The target is a DUF2019 domain-containing protein from Eubacteriales.

Target sequence: MSDINAIILEFVDASINNGIAQENGNSNQANKFYRVIQKKIKWLNEHGEICNPIFLKLLHHENDYVRYYTACALLHAKNNDALDTLLALTEKKGLVGFSSKMTIKEYKEGNI

Starting nanobody, numbered sequentially along its chain: EVQLVESGGGLVQAGGSLRLSCVASGIEFGILSLAWYRQPPGNERDWVATIFDKKIYIADSVKGRFTVSRDNAKNTLYLQMNSLEPEDTATYYCWDFRNPIWGQGTLVTVSS

Predicted starting complex, target first:
Amino acid sequence: MSDINAIILEFVDASINNGIAQENGNSNQANKFYRVIQKKIKWLNEHGEICNPIFLKLLHHENDYVRYYTACALLHAKNNDALDTLLALTEKKGLVGFSSKMTIKEYKEGNI
Amino acid sequence: EVQLVESGGGLVQAGGSLRLSCVASGIEFGILSLAWYRQPPGNERDWVATIFDKKIYIADSVKGRFTVSRDNAKNTLYLQMNSLEPEDTATYYCWDFRNPIWGQGTLVTVSS
């Protein structure tokens, strides 16, 4: 149980820092944090924790990139709130809005 | 495990042409929706061109000289650069909207 809390905290921290790096054009840092995010999502899936209530609450986090990465992870679990979160994010300025639009397109086309 | 690898950079004389490639790997399905950015030495990263959902957008500063195309079968985005000028000297990066992730960049040097 301490592992799940640490995983979620690291996911949140990495998502926030990825967002800062993305919007500032710091591609090396953005890619670094992106890989951390994906490792944590992989852990959650492998341990059957992707639908853990603490992780699900992140769809409503104040940070747009936390919301984005949480929603992406939950699309495969067919979580209805994940799609609504991505739809809301498409209205945001910056790179997160463009990423959200593309993710929705891929989902509707059956690619994810 | 999405990766973007740019290639095709090099030294070219003003007035010349160069074609850059961005090869995406780790993408299972779908249509490439990618952007080209460039970073001149000592300057900020600037947007160059985007292909998104079959639409192509080109920055005004290079419109008429640069074109974008893609080969979905090879997961490759191309940037055709014609009538190159010394001000086009930069490291050129591709960026994937979905993940989002950056490539490592390819250096273009335009000599006068």

All structures and binding effects described here are inferred by computation, not observed in experiments.

What does Phe97→Asn + Asn99→Ile do in the binder's CDR3?

Prediction: The design scores level with the start, which remains the working design. Asn97 keeps the backbone hydrogen bond to target Ser99 and the contact with Met102, but loses Phe98. Ile99 still rests on target Tyr34, without asparagine's hydrogen bond. Neither lost interaction seems essential.

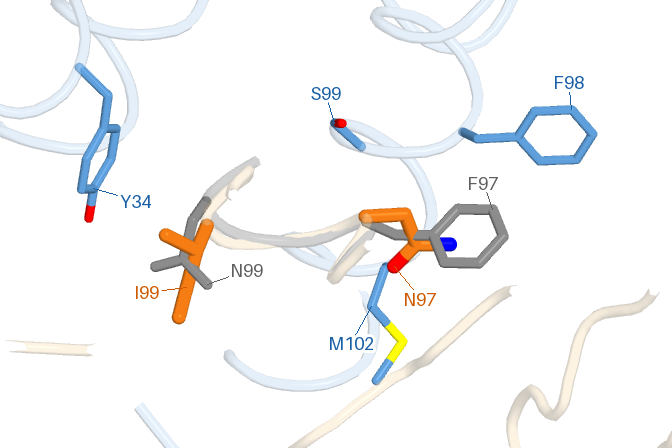
Phe97→Asn + Asn99→Ile near target Tyr34, Phe98, Ser99 and Met102, with old side chains gray, new ones orange and target residues blue. Dashes in these pictures mark polar contacts in a single prediction; the discussion ignores those that don't recur across predictions.

How does the binder fare with Ile31→Tyr + Phe97→Trp + Arg98→Ser?

Prediction: It scores below the working design, and the swaps are dropped. Ile31 in CDR1 has no stable contact, whereas Phe97 and Arg98 both lie against target Met102. The variant has no reliable modelled placement, so it is only an inference that enlarging one and shortening the other spoils the fit.

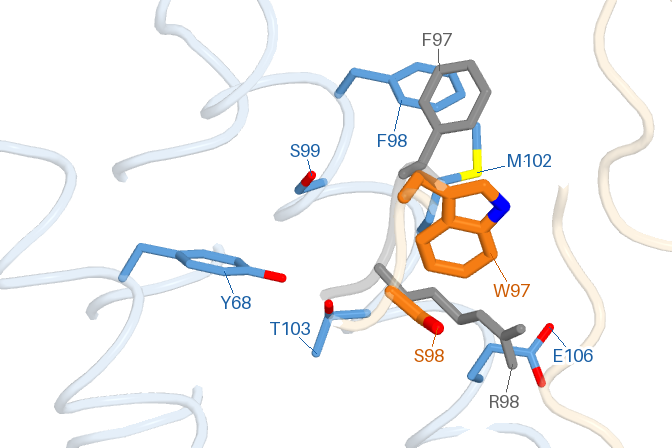
Phe97→Trp + Arg98→Ser near target Tyr68, Phe98, Met102 and Glu106.

What about Ile31→Val + Asn99→Arg + Pro100→Arg?

Prediction: The effect is negative, and the working design stays. Pro100 normally nestles against target Gln22 and Tyr69, where a charged side chain may be hard to bury. With no dependable model of the complex, the blame cannot be assigned.

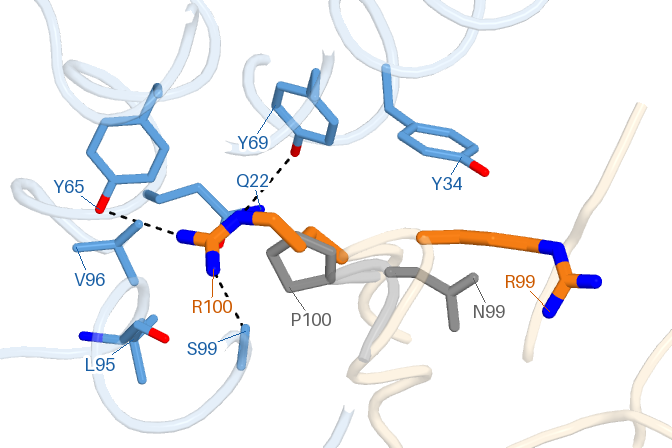
Pro100→Arg + Asn99→Arg near target Gln22, Tyr34 and Tyr69.

What follows from Asp53→Lys + Trp95→Glu + Pro100→Tyr?

Prediction: A large loss, so none is kept. Asp53 in CDR2 forms a salt bridge with target Lys105, which a lysine cannot do. Trp95 in CDR3 covers target Leu95 and hydrogen-bonds to Gln22, and glutamate is a poor substitute on a nonpolar surface. These explanations are tentative, since the variant's position is unresolved.

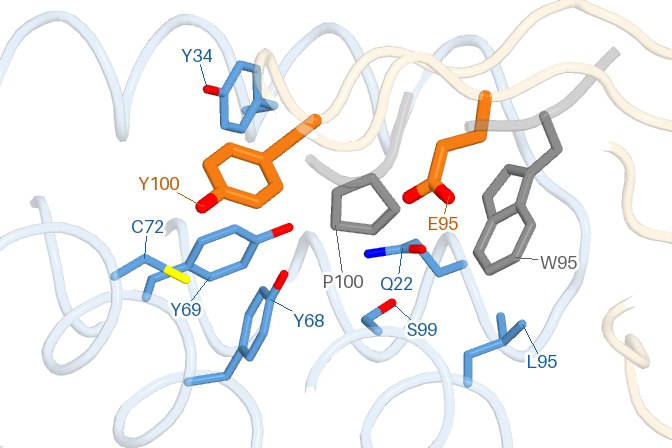
Pro100→Tyr + Trp95→Glu near target Gln22, Tyr68, Tyr69 and Leu95.

Where does Arg98→Tyr + Asn99→Ser + Ile101→His leave the design?

Prediction: Far behind, and it is set aside. The original CDR3 residues reach target Met102 and Glu106 on one side and Asn31 and Tyr34 on the other. Rings at 98 and 101 may fit these surfaces badly, though no trustworthy complex emerges to show it.

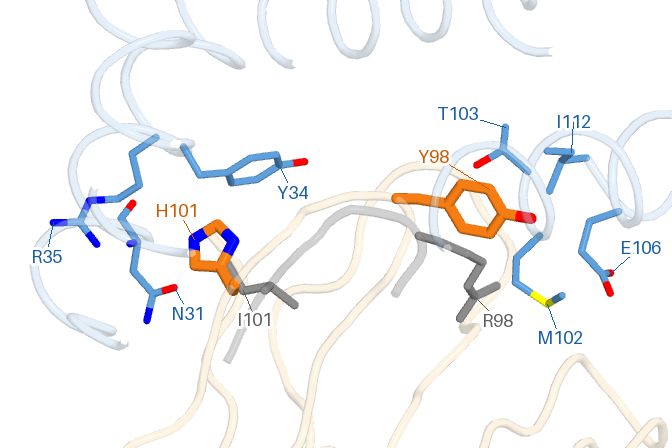
Arg98→Tyr + Ile101→His near target Asn31, Tyr34, Met102 and Glu106.

What happens with Ser33→Arg + Asn99→Arg?

Prediction: The pair strengthens binding and becomes the working design. In CDR1, Ser33 touches only target Met102, but Arg33 extends to salt bridges with Glu106 and Glu109, despite passing near the positive Lys105. Arg99 stays on target Tyr34 without the hydrogen bond. The new charge pairing is the likelier cause, although the swaps are not separated.

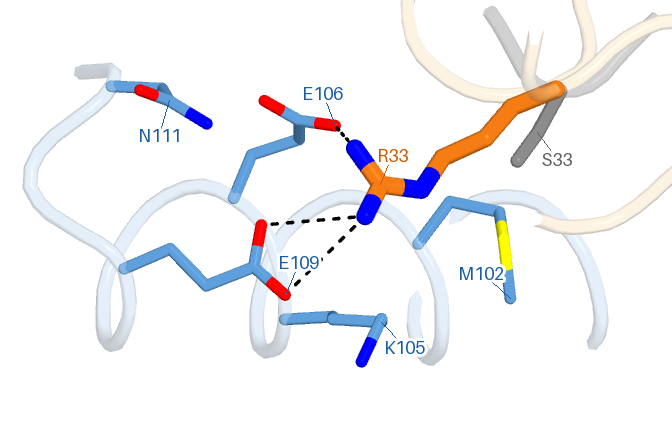
Ser33→Arg near target Met102, Lys105, Glu106 and Glu109.

How does Phe52→Tyr + Trp95→Gln compare?

Prediction: It scores far below the working design and is discarded. Phe52 in CDR2 leans on target Met102 and Lys105, and Trp95 on Leu95. Adding a hydroxyl to one and removing the other's ring makes both more polar, which may be costly, but the variant cannot be placed with confidence.

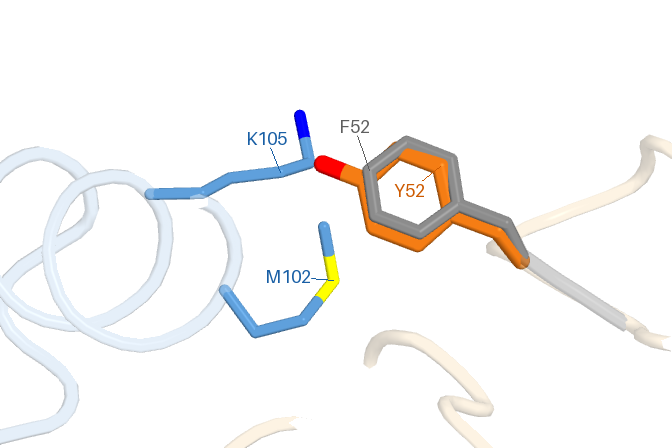
Phe52→Tyr, laid onto the earlier design's pose, near target Met102 and Lys105.

What is the effect of Arg33→His + Pro100→Ile?

Prediction: Negative, so Arg33 and Pro100 stay. His33 offers target Glu106 a hydrogen bond in place of arginine's salt bridges. Ile100 leaves target Tyr69 but reaches Tyr65, Tyr68 and Ser99, while binder Trp95 loses its hydrogen bond to Gln22. Broader contact at 100 apparently does not cover the losses.

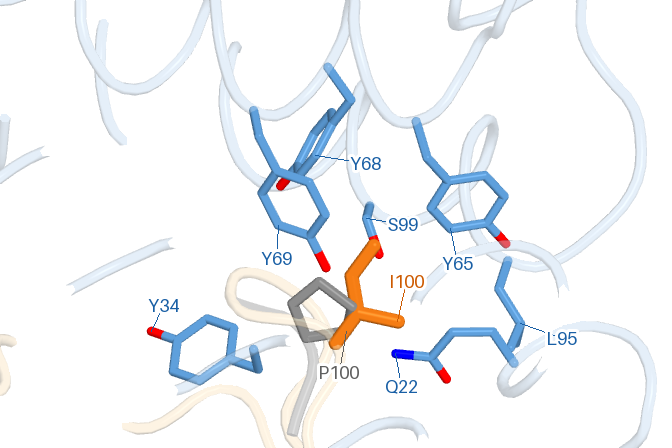
Pro100→Ile near target Gln22, Tyr65, Tyr68, Tyr69 and Ser99.

What does Phe97→Ile + Arg98→Leu + Pro100→Met do to CDR3?

Prediction: It brings a large gain, and all three swaps enter the working design. Ile97 contacts target Phe98 as well as Met102. Leu98 gives up a salt bridge with target Glu106 but still lies along Met102, Thr103 and Glu106, and both positions keep their backbone hydrogen bonds. Met100 leaves target Tyr69, spreads across Tyr65, Tyr68, Leu95 and Ser99, and bonds to Gln22 through its backbone. Aliphatic side chains seem to fit this largely nonpolar surface well, though the credit belongs to the set.

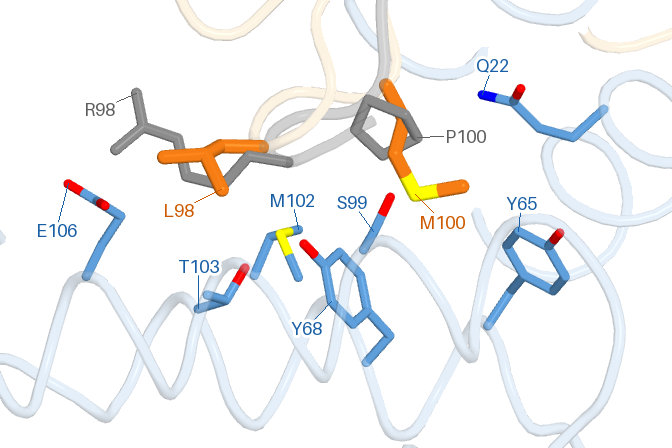
Pro100→Met + Arg98→Leu near target Gln22, Tyr65, Tyr68, Met102 and Glu106.

How does the design respond to Arg33→Glu + Phe52→Thr + Trp95→Lys?

Prediction: It comes out behind, and the swaps are left out. Glu33 finds a salt bridge with target Lys105, but now sets a negative charge beside Glu106, as does binder Asp53. Thr52 only grazes the target, and Lys95 does little more where tryptophan covers Leu95 and Phe98. Repulsion and thinner packing may both contribute.

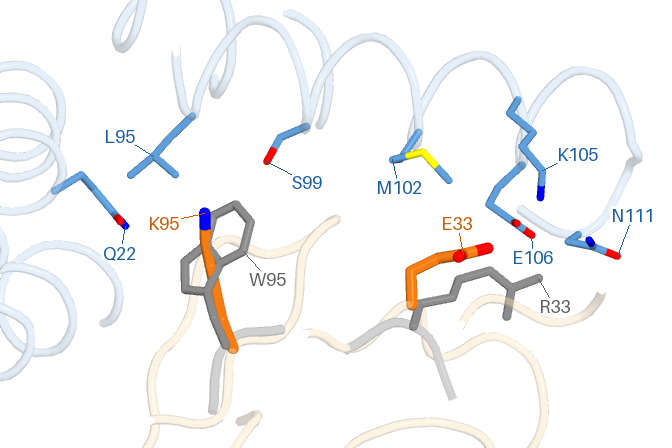
Arg33→Glu + Trp95→Lys near target Leu95, Lys105 and Glu106.

What comes of Arg33→Tyr + Trp95→Met + Met100→Tyr?

Prediction: Binding weakens sharply, and the working design stands. The swaps remove the charge that pairs with target Glu106 and the ring over Leu95, and put a rigid ring where methionine bends between Tyr65 and Tyr68. Any of these could matter, as no convincing bound arrangement is found.

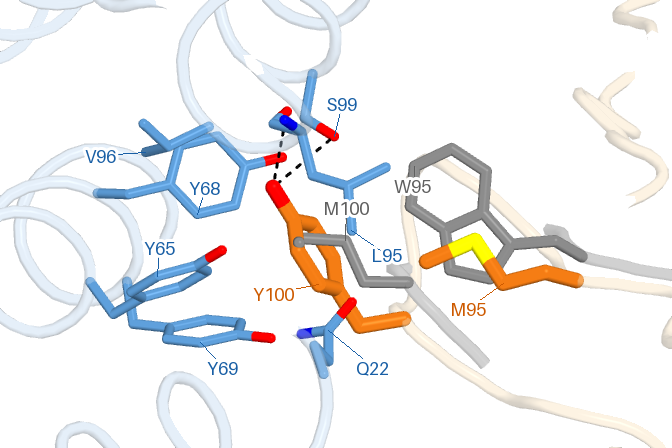
Met100→Tyr + Trp95→Met near target Gln22, Tyr65, Tyr68 and Leu95.

Where does Phe52→Met + Ile97→Arg + Leu98→Tyr land?

Prediction: Far below the working design, which is retained. Met52 makes no lasting contact, and Arg97 loses target Phe98. Tyr98 shifts toward target Ile112, abandoning Met102, Glu106 and the backbone hydrogen bond to Tyr68. The ring seems unable to sit where leucine does.

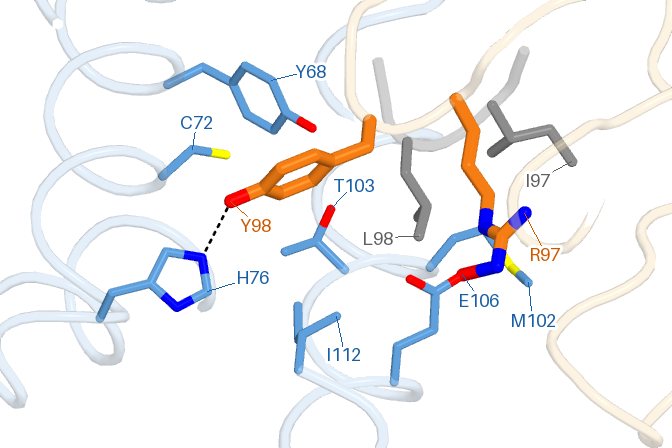
Leu98→Tyr + Ile97→Arg near target Tyr68, Met102, Thr103 and Ile112.

What about Arg33→His + Phe52→Leu + Ile97→Glu?

Prediction: The effect is strongly negative, and nothing carries forward. His33 again replaces the salt bridge to target Glu106 with a hydrogen bond, and Leu52 touches only Met102. Glu97 loses target Met102 and sets a charge against Phe98, which is probably unfavorable.

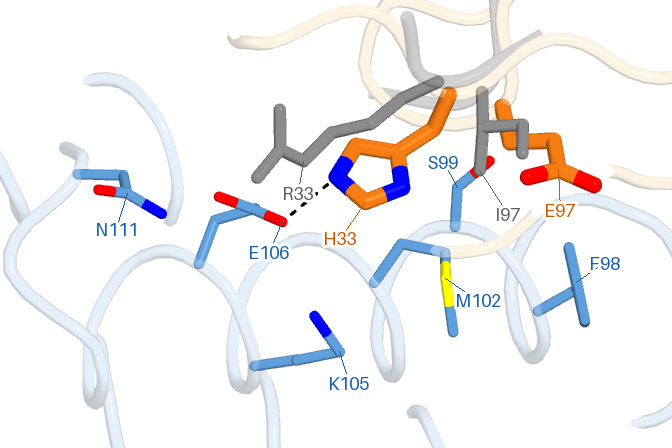
Ile97→Glu + Arg33→His near target Phe98, Met102 and Glu106.

What does Phe29→Val + Phe52→Ala + Lys54→Ser do?

Prediction: It scores above the working design and replaces it. Positions 29 in CDR1 and 54 in CDR2 have no stable target contact before or after. Ala52 keeps target Met102 but gives up Lys105 and Glu106. The contacts do not explain the gain, but a large side chain at 52 appears dispensable.

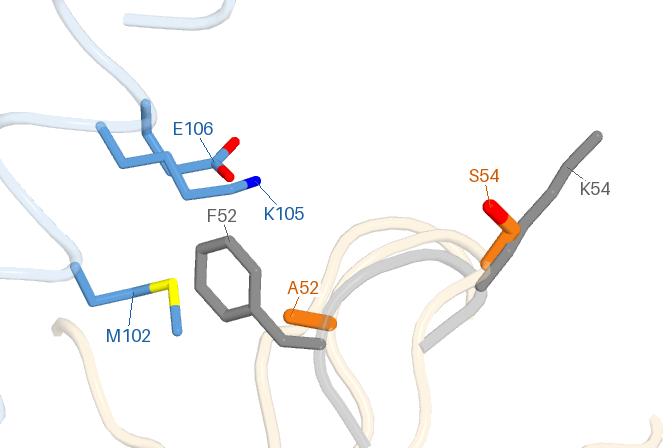
Phe52→Ala + Lys54→Ser, shown with target Met102, Lys105 and Glu106.

How does Ile31→Lys + Lys55→Ser + Ile58→Tyr fare?

Prediction: It comes out ahead and becomes the working design. None of these CDR1 and CDR2 positions holds a contact with the target, before or after. Elsewhere, binder Glu1 gains a salt bridge with target Arg35, and binder Thr50 meets target Phe98, so the benefit may be indirect.

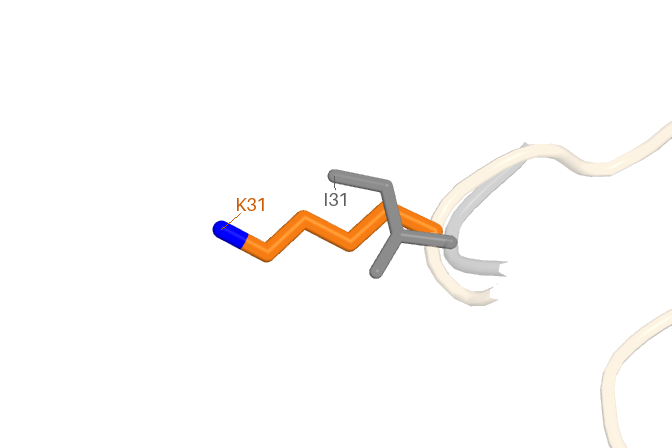
Ile31→Lys, with no target residue close enough to be drawn.

What follows from Arg33→Leu + Ile97→Val + Ile101→Val?

Prediction: A large loss, so the swaps are dropped. Leu33 still touches target Met102 and Glu106 but cannot form the salt bridge. Both valines keep the isoleucines' partners, while binder Thr50 and Ala52 lose theirs. The missing charge is a plausible cause, perhaps compounded by looser packing.

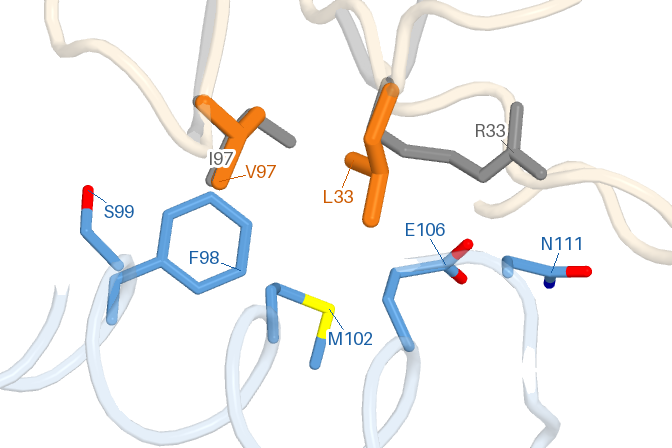
Ile97→Val + Arg33→Leu near target Phe98, Met102 and Glu106.

What happens with Thr50→Gly + Leu98→Phe + Ile101→Tyr?

Prediction: The design falls far behind and is not adopted. Gly50 in CDR2 loses target Phe98. The binder's new Phe98, like tyrosine there earlier, trades target Met102 for Ile112. Tyr101 adds contact with target Asn31 and a hydrogen bond to Arg35, but binder Glu1 no longer rests on Arg35 and binder Arg45 loses its bond to Ser27. The rings may be nudging the binder out of position.

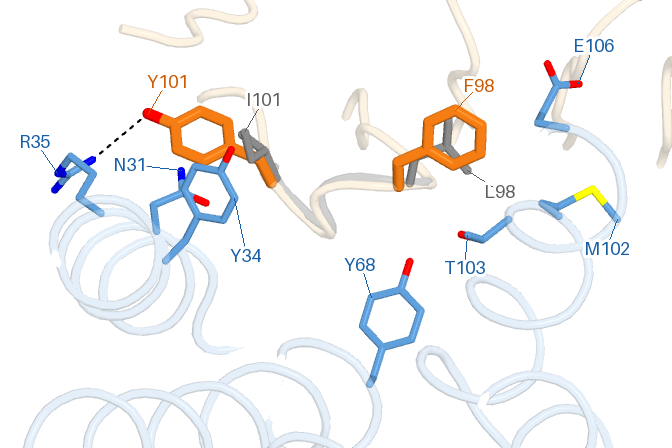
Leu98→Phe + Ile101→Tyr near target Asn31, Arg35, Met102 and Glu106.

What is the effect of Thr50→Asn + Arg99→Met + Ile101→Val?

Prediction: Binding weakens, and the working design is unchanged. Asn50 still meets target Phe98, and Met99 and Val101 still meet Tyr34. With the same partners throughout, the contacts leave the loss unexplained.

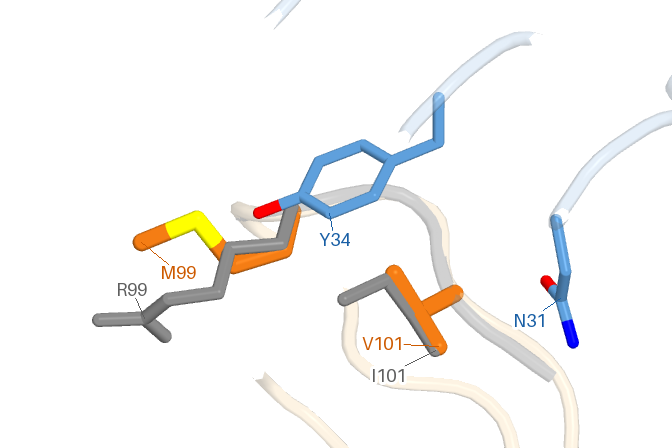
Arg99→Met + Ile101→Val near target Asn31 and Tyr34.

The best design overall is the one reached with Ile31→Lys + Lys55→Ser + Ile58→Tyr. It also carries Phe29→Val, Ser33→Arg, Phe52→Ala, Lys54→Ser, Phe97→Ile, Arg98→Leu, Asn99→Arg and Pro100→Met. It scores far above the start in the prediction, with a confidently modelled interface.

Final sequence: EVQLVESGGGLVQAGGSLRLSCVASGIEVGKLRLAWYRQPPGNERDWVATIADSSIYYADSVKGRFTVSRDNAKNTLYLQMNSLEPEDTATYYCWDILRMIWGQGTLVTVSS

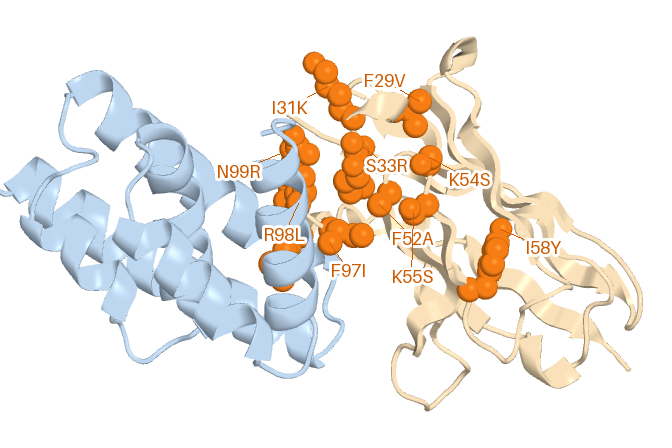
The whole final complex, with the target pale blue, the binder pale orange and side chains that differ from the start as orange spheres.

What does this target want from a binder? The predictions favor a largely nonpolar CDR3 laid against its helices: Trp95 over target Leu95 and Phe98, Ile97 and Leu98 around target Met102, and a flexible Met100 reaching target Tyr65 and Tyr68. Backbone hydrogen bonds from binder positions 97, 98 and 100 hold this loop to target Ser99, Tyr68 and Gln22. Binder Arg99 and Ile101 cover target Tyr34, and the framework's Trp102 bonds to target Gln22 and Asn31.

Beside this core, the predictions favor a long, positive side chain at binder position 33 to pair with target Glu106. Alanine is enough at 52, and changes outside the contact surface can help.

They disfavor designs that replace Trp95 or Arg33, put aromatic rings at 98, 100 or 101, place a charge at 97 or 100, or shorten Ile101. Because every swap comes with others, these are patterns across designs rather than isolated effects.